The starting design is a 113-residue nanobody that sits against helices and strands of bacterial leucyl/phenylalanyl-tRNA--protein transferase, using all three CDR loops and part of its framework. Every structure and outcome here is a computed prediction, with no lab measurement behind it.

The target: MVLWLRELHVSRSLARRIRAGPYTVTLDTAFGDVVRACAAPRAGRHGTWITPAMIEAYTRLAVLGHAHSIEVWVHGALAGGLYGVALGQMFFGESMFSRWRDGSKLALVFLVRQLERWGFELVDCQLATAHLSSLGAREIPRAEFLRHVERLVRQPAPPAPWVLDADLREPAGTM

The starting binder: QVQLVESGGGLVQPGRSLRLSCAASGYTRSILYMAWYRQAPGKQRELVASILLNGETYYADSVKGRFTISRDNGKNTVYLQMNSLKPEDTAVYYCNVVPPNYWGQGTQVTVSS

A model of the two together, with the target as the first chain:
Amino acid sequence: MVLWLRELHVSRSLARRIRAGPYTVTLDTAFGDVVRACAAPRAGRHGTWITPAMIEAYTRLAVLGHAHSIEVWVHGALAGGLYGVALGQMFFGESMFSRWRDGSKLALVFLVRQLERWGFELVDCQLATAHLSSLGAREIPRAEFLRHVERLVRQPAPPAPWVLDADLREPAGTM
Amino acid sequence: QVQLVESGGGLVQPGRSLRLSCAASGYTRSILYMAWYRQAPGKQRELVASILLNGETYYADSVKGRFTISRDNGKNTVYLQMNSLKPEDTAVYYCNVVPPNYWGQGTQVTVSS
């Protein structure tokens, strides 16, 4: 499943929450906390499959500039987010979580808006979910996907560090 | 549903070579990052080498010039050619891939006379 950035769909209700919600969004501020939160949402077993080796691999990718996180904060608490890995102009979404209504959708919308400004064309989403479909994600043939990936990973990456533009709550055309 | 199968470990004499392989099955999308880690008894797991989808590589200082990482993107397989093996290279070697983050069960490499 992929989300073409130009095909992002924001419903009227979500747009209202984006404009007026009591949240802030950041990039790469709490990567480890986002990874742990994504691994922990289910009862009982959430800590048993998160190992130091798994954290170490993502930490090394983050140091190399190839792992990124989006954080949604409400009243100083981490309320939603997602993380993934990137190479060139290709982003691979790994997992997301939401502790606050639409927290993961907000994280994705802000990521997509920022990536589009940097010239990205699409993001890869590993899981087909109703959340992703409601935002405009769709399946494409594997051969087509691999052709895009091969080209896009060779494009220049955006400059590090990844920081959100200040005006992403109100996209162009809100006048 | 992803399975990582390492192979190629064993017992060898110092100065000899081994080639490790790790095949990812059940994968339907591109693997961006493929790596080999190792863990010796009583030590922390350490990154040995990594390779990205665009061919960019990294090597730990302790193996530079002796080890070569490579990948076959069509087969979702990563290789580690280990030349001029030393007793200090004795460890369990683990394959790691991202995304998503999966680890193999490990293959033993023992360098001993």

Numbering runs sequentially along each chain and follows no antibody scheme. The binder's Leu32, Tyr33, Leu52, Val98 and Pro99 cover a hydrophobic patch that includes target Leu61, Val85, Leu87 and Phe92. Binder Arg29 and Asn101 add polar contacts. Each step modifies the best design so far, called the template.

Binder Tyr33, in CDR1, rests on target Leu61. Would Y33D be a gain or a loss for binding? A predicted loss. Aspartate finds no steady partner, and the pose shifts. A short, charged side chain probably suits this greasy surface poorly.

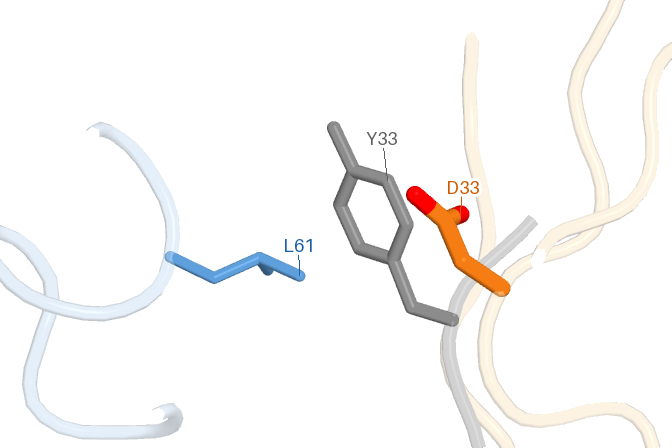
Y33D beside target Leu61, with the old side chain gray, the new one orange and target residues blue. The close-ups each come from a single predicted structure, whose polar contacts are dashed; the text counts only contacts that most of the models share.

Binder Leu53 in CDR2 grazes target Leu87, Val149 and Val153, while Asn96 in CDR3 brushes target Ala57. Does L53I with N96K improve complementarity? No, predicted binding worsens sharply. No reliable pose emerges, so contacts cannot tell us which replacement is responsible.

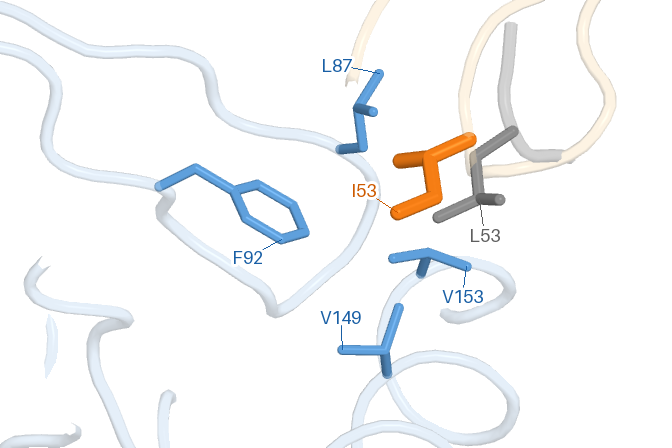
L53I among target Leu87, Phe92, Val149 and Val153.

Back at binder Tyr33 and its contact with target Leu61, can Y33F out-bind the template? Yes, it is predicted to, and it becomes the new template. Phenylalanine keeps Leu61 and adds target His66 and Val85, although binder Leu32 and Arg29 lose some packing. Dropping the hydroxyl plausibly lets the ring settle into the nonpolar patch.

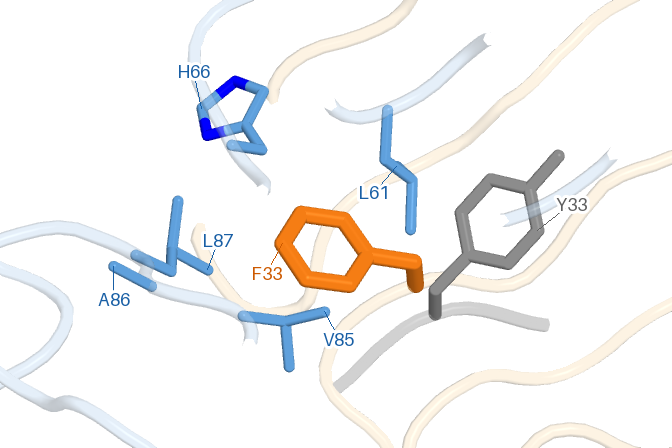
Y33F with target Leu61, His66, Val85, Ala86 and Leu87.

Binder Thr28 skims target Arg142, and binder Asn101 lies against target Met54 and Tyr58, hydrogen bonding to the Met54 backbone. Could T28G with N101D give a tighter hold? No, the modelled hold is looser. The pose shifts, Asp101 bonds to target Thr51 instead, and binder Arg29 loses its salt bridge to target Asp124. Aspartate lacks asparagine's side-chain hydrogen bond donor, which may matter, but this step alone cannot separate the replacements.

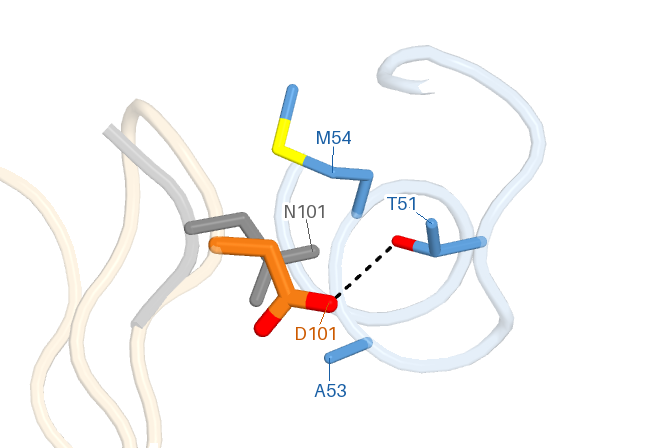
N101D near target Thr51, Ala53 and Met54, with the old binder laid onto the new pose.

Binder Ser30 lightly touches target Phe92, Leu146 and Val149, and Pro99 in CDR3 sits on target Val85 and Phe92. If we swap in S30F and P99M, does the binder hold on any differently? Yes, its predicted hold is much weaker. Phe30 meets target Phe145, Leu146 and Val149, and Met99 reaches target Tyr58, Val85 and Glu94. But the pose shifts, and binder Val98 leaves target Leu61 and Val85. The added bulk may pry apart the central packing.

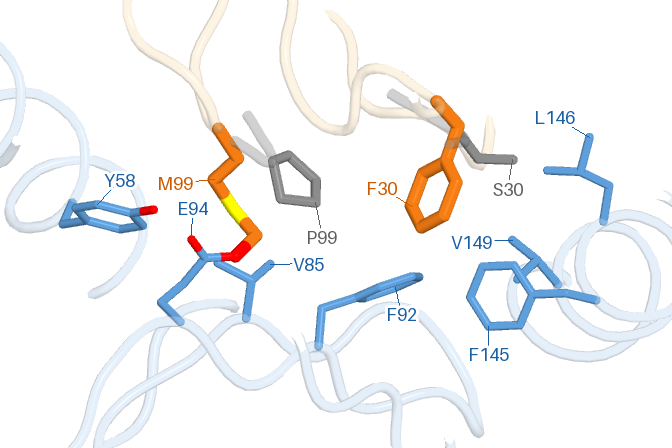
S30F and P99M with target Tyr58, Val85, Phe92, Glu94, Phe145, Leu146 and Val149.

Would T28G alone, at the binder's light contact with target Arg142, be a gain or a loss? Neither one, by prediction, so the template keeps threonine. Gly28 hydrogen bonds to Arg142 through its backbone, which needs no side chain. That points to N101D as the likelier cause of the earlier pair's loss.

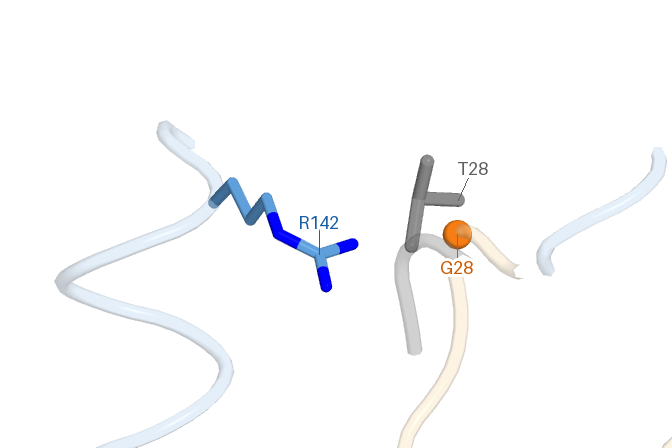
T28G beside target Arg142.

Binder Ser30 has only glancing contacts, whereas Phe33 lies on target Leu61, His66 and Val85. Does S30K with F33D improve complementarity? No, computed binding is far worse. Lys30 touches target Leu146, and Asp33 keeps Leu61 while forming a salt bridge with target Arg60. New polar contacts apparently cannot repay the lost packing, including that of binder Val98 on target Val85 and binder Trp103 on target Ala57.

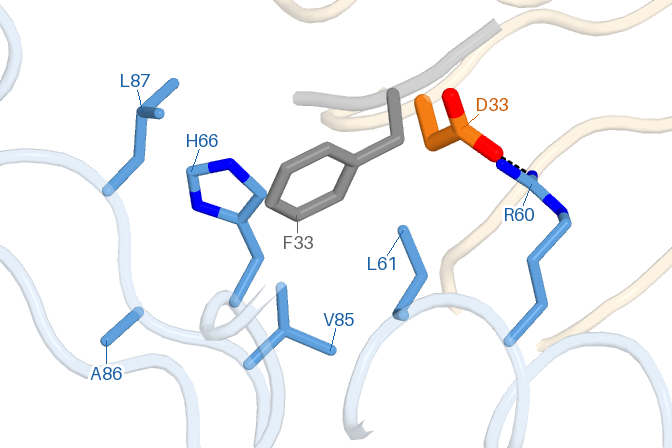
F33D with target Arg60, Leu61, His66 and Val85.

In the template, binder Leu53 leans on target Val153. Can the L53R variant out-bind it? No, it is predicted to fall short. The binder takes a different pose, with arginine just grazing target Leu87. A long, charged side chain seems a poor substitute at this small hydrophobic contact.

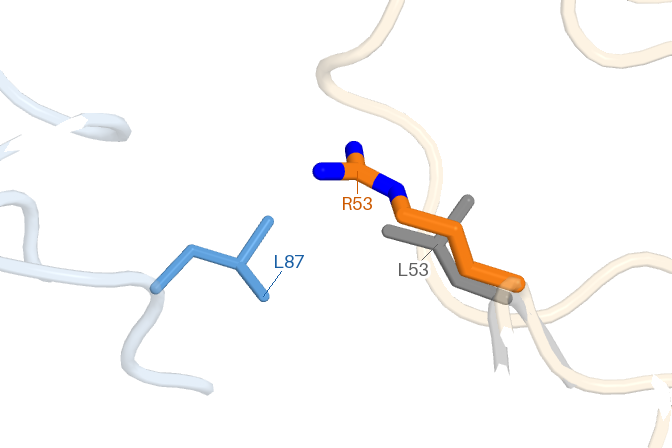
L53R near target Leu87, with the old binder laid onto the new pose.

In CDR2, Leu52 contacts target His66 and Leu87, and binder Asn54 also meets Leu87. Could L52W with N54V tighten the hold? No, the expected hold is far looser. The variant has no dependable pose. Tryptophan may be too large, or valine may distort the loop, but no contacts are available to test either idea.

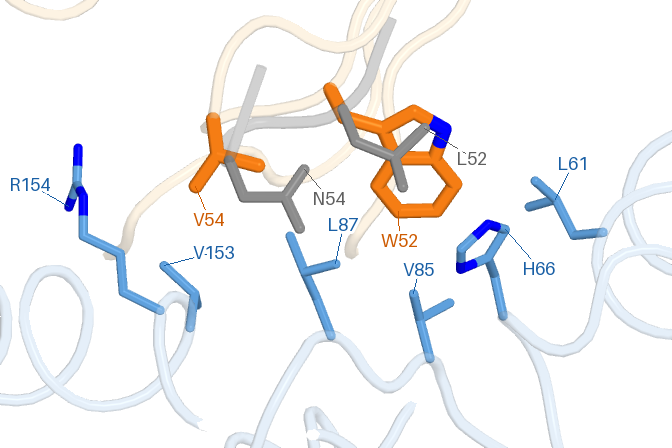
L52W and N54V with target Leu61, His66, Val85, Leu87, Val153 and Arg154.

Binder Phe33 covers target Leu61, His66 and Val85, and binder Asn101 bonds to target Met54. If we swap in F33Y and N101D, does the hold change? Yes, it is predicted to weaken. In a shifted pose, Tyr33 only brushes target Arg60, and Asp101 only brushes target Ala53 and Met54. This fits the earlier signs against both residues, though their shares are unknown.

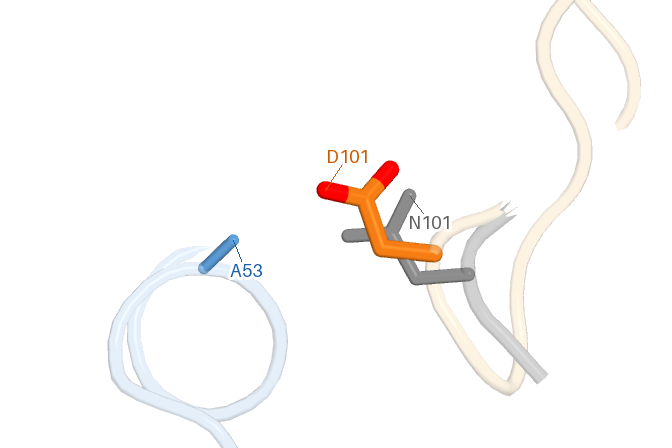
N101D near target Ala53, with the old binder laid onto the new pose.

Binder Arg29 pairs with target Asp124 and lies along Gln126 and Phe145, while binder Leu52 meets target His66 and Leu87. Would R29A with L52H be a gain or a loss? A large predicted loss, with no trustworthy pose. Trimming one contact while making another more polar probably removes too much support.

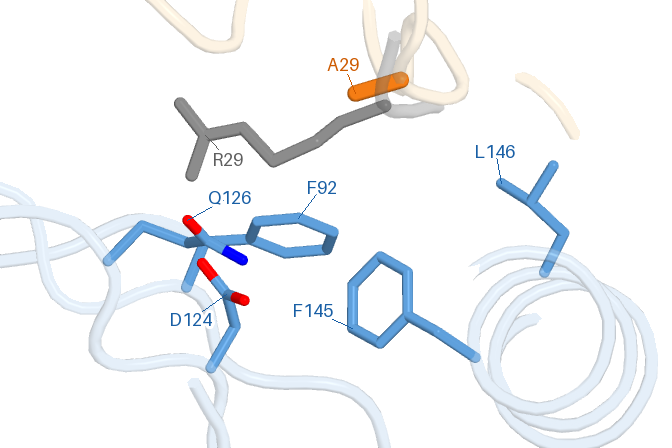
R29A near target Asp124, Gln126 and Phe145, with the variant laid onto the earlier design's pose.

Does F33S, which removes the binder's ring from target Leu61, His66 and Val85, improve complementarity? No, predicted binding is about unchanged, and Phe33 stays. Serine keeps only Leu61, but binder Leu32 regains target Ala86 and Leu87, and binder Tyr58 meets target Leu64. These contacts seem to compensate, so the ring is not essential.

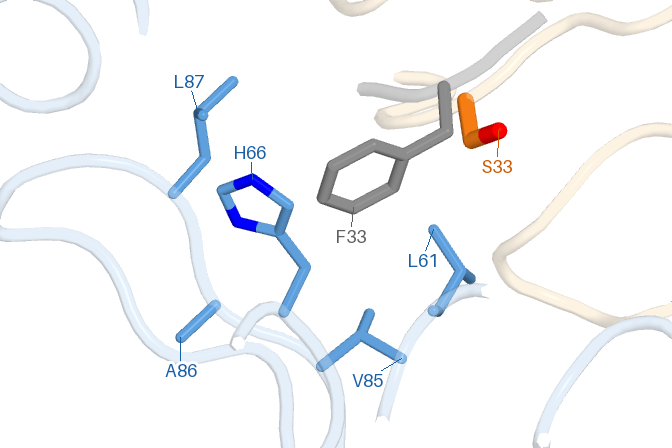
F33S with target Leu61, His66, Val85, Ala86 and Leu87.

Binder Arg29 holds target Asp124, Gln126 and Phe145, while Pro100 in CDR3 scarcely reaches target Glu94. Can R29F with P100G out-bind the template? Yes, in the prediction it can, and both replacements enter the template. Phe29 gives up the salt bridge and rests on target Phe92 and Gln126. The Gly100 backbone hydrogen bonds to Glu94, and binder Ser30 settles on target Val149. Aromatic packing and glycine's backbone NH, which proline lacks, could both contribute.

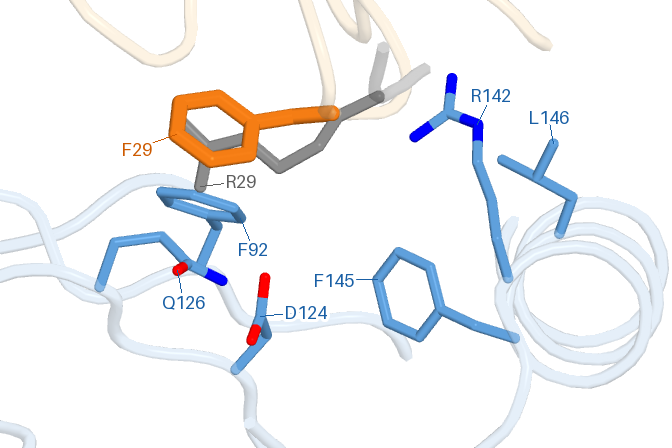
R29F with target Phe92, Asp124, Gln126 and Phe145.

Binder Leu53 still rests on target Val153. Could L53F give a tighter hold? No, the modelled hold is much looser. Phe53 lands on target Leu61, Leu64 and His66 in a different pose. The ring may fit poorly at leucine's site and compete for the patch that binder Phe33 occupied.

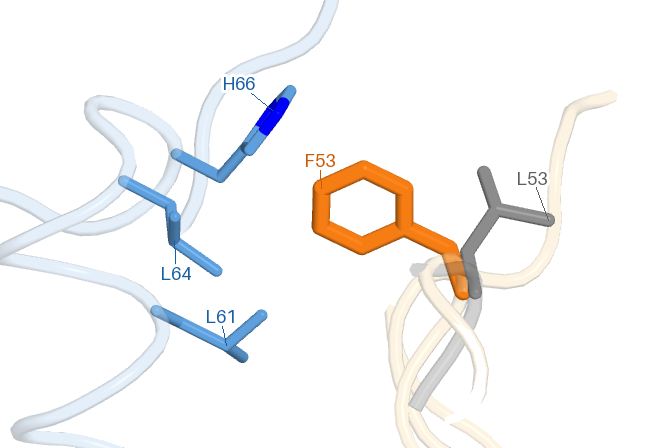
L53F with target Leu61, Leu64 and His66, with the old binder laid onto the new pose.

Binder Ser30 and Leu53 contact target Val149 and Val153, respectively. If we swap in S30R and L53F, does the binder hold on differently? Yes, it loses much of its predicted hold. The pose changes again, with Phe53 on target Leu61, Leu64 and His66, and Arg30 skimming His66 and Leu87. Since L53F alone is so costly, arginine's own effect is unclear, but it offers no rescue.

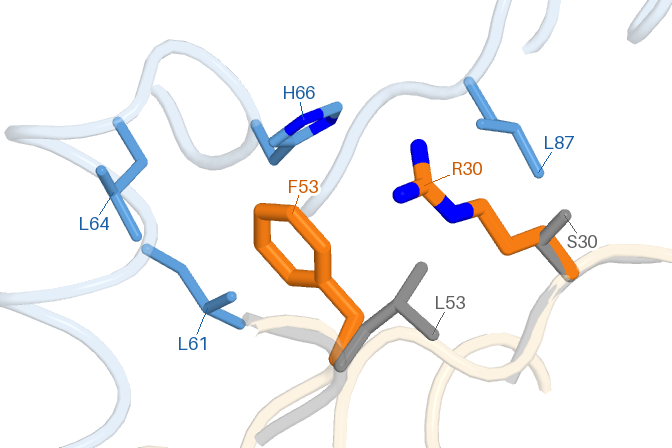
S30R and L53F near target Leu61, Leu64, His66 and Leu87, with the old binder laid onto the new pose.

Binder Phe29 lies against target Phe92 and Gln126. Would F29K be a gain or a loss? A large computed loss. Lysine keeps Gln126, loses Phe92 and does not recover arginine's salt bridge to target Asp124. With binder Gly100 unchanged, this suggests that the ring matters and that positive charge alone cannot replace it.

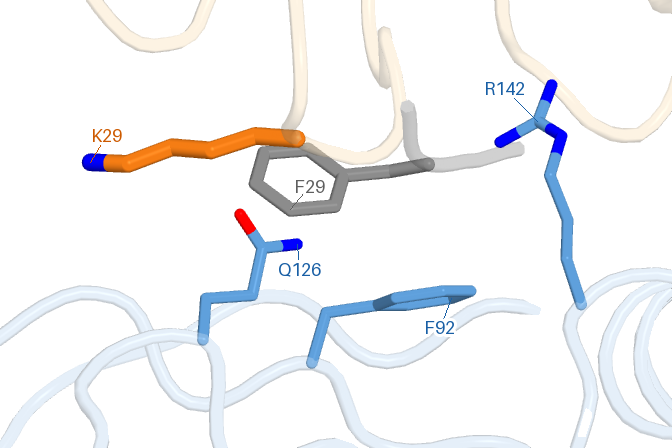
F29K with target Phe92, Gln126 and Arg142.

The best design overall carries R29F, Y33F and P100G. Its predicted binding is far better than the starting design's, and confidence in the modelled interface is moderate.

Its sequence: QVQLVESGGGLVQPGRSLRLSCAASGYTFSILFMAWYRQAPGKQRELVASILLNGETYYADSVKGRFTISRDNGKNTVYLQMNSLKPEDTAVYYCNVVPGNYWGQGTQVTVSS

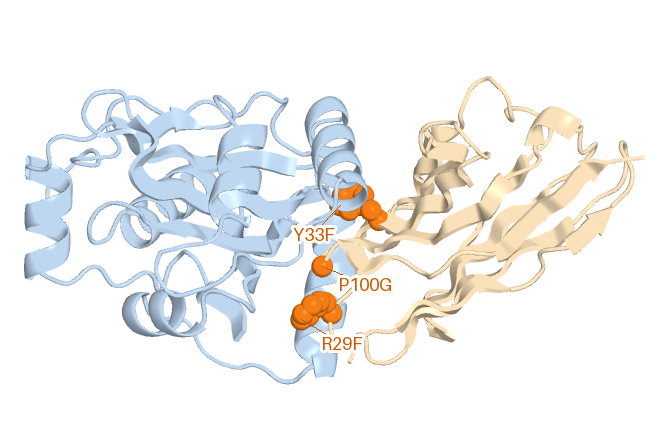
The final complex, with the target pale blue, the binder pale orange and side chains that differ from the start as orange spheres.

For this target, the predictions favor a largely nonpolar binding face. Binder Phe33, Leu52, Val98 and Pro99 cover the patch around target Leu61, His66, Val85 and Leu87, while binder Phe29 meets target Phe92. Position 33 accepts phenylalanine or serine, with tyrosine and aspartate less favored. Along target Val149 and Val153, the preferred binder residues are a small Ser30 and Leu53. In CDR3, Gly100 bonds to target Glu94 and Asn101 to the backbone of target Met54, whereas position 28 in CDR1 can do without a side chain.

The predictions argue against lysine at binder position 29, arginine or phenylalanine at 53, and probably aspartate at 101. Larger side chains at 30, 52 and 99 also look risky, though they appear only in paired replacements. Above all, they favor keeping the central packing and the pose intact over gaining new contacts at their expense.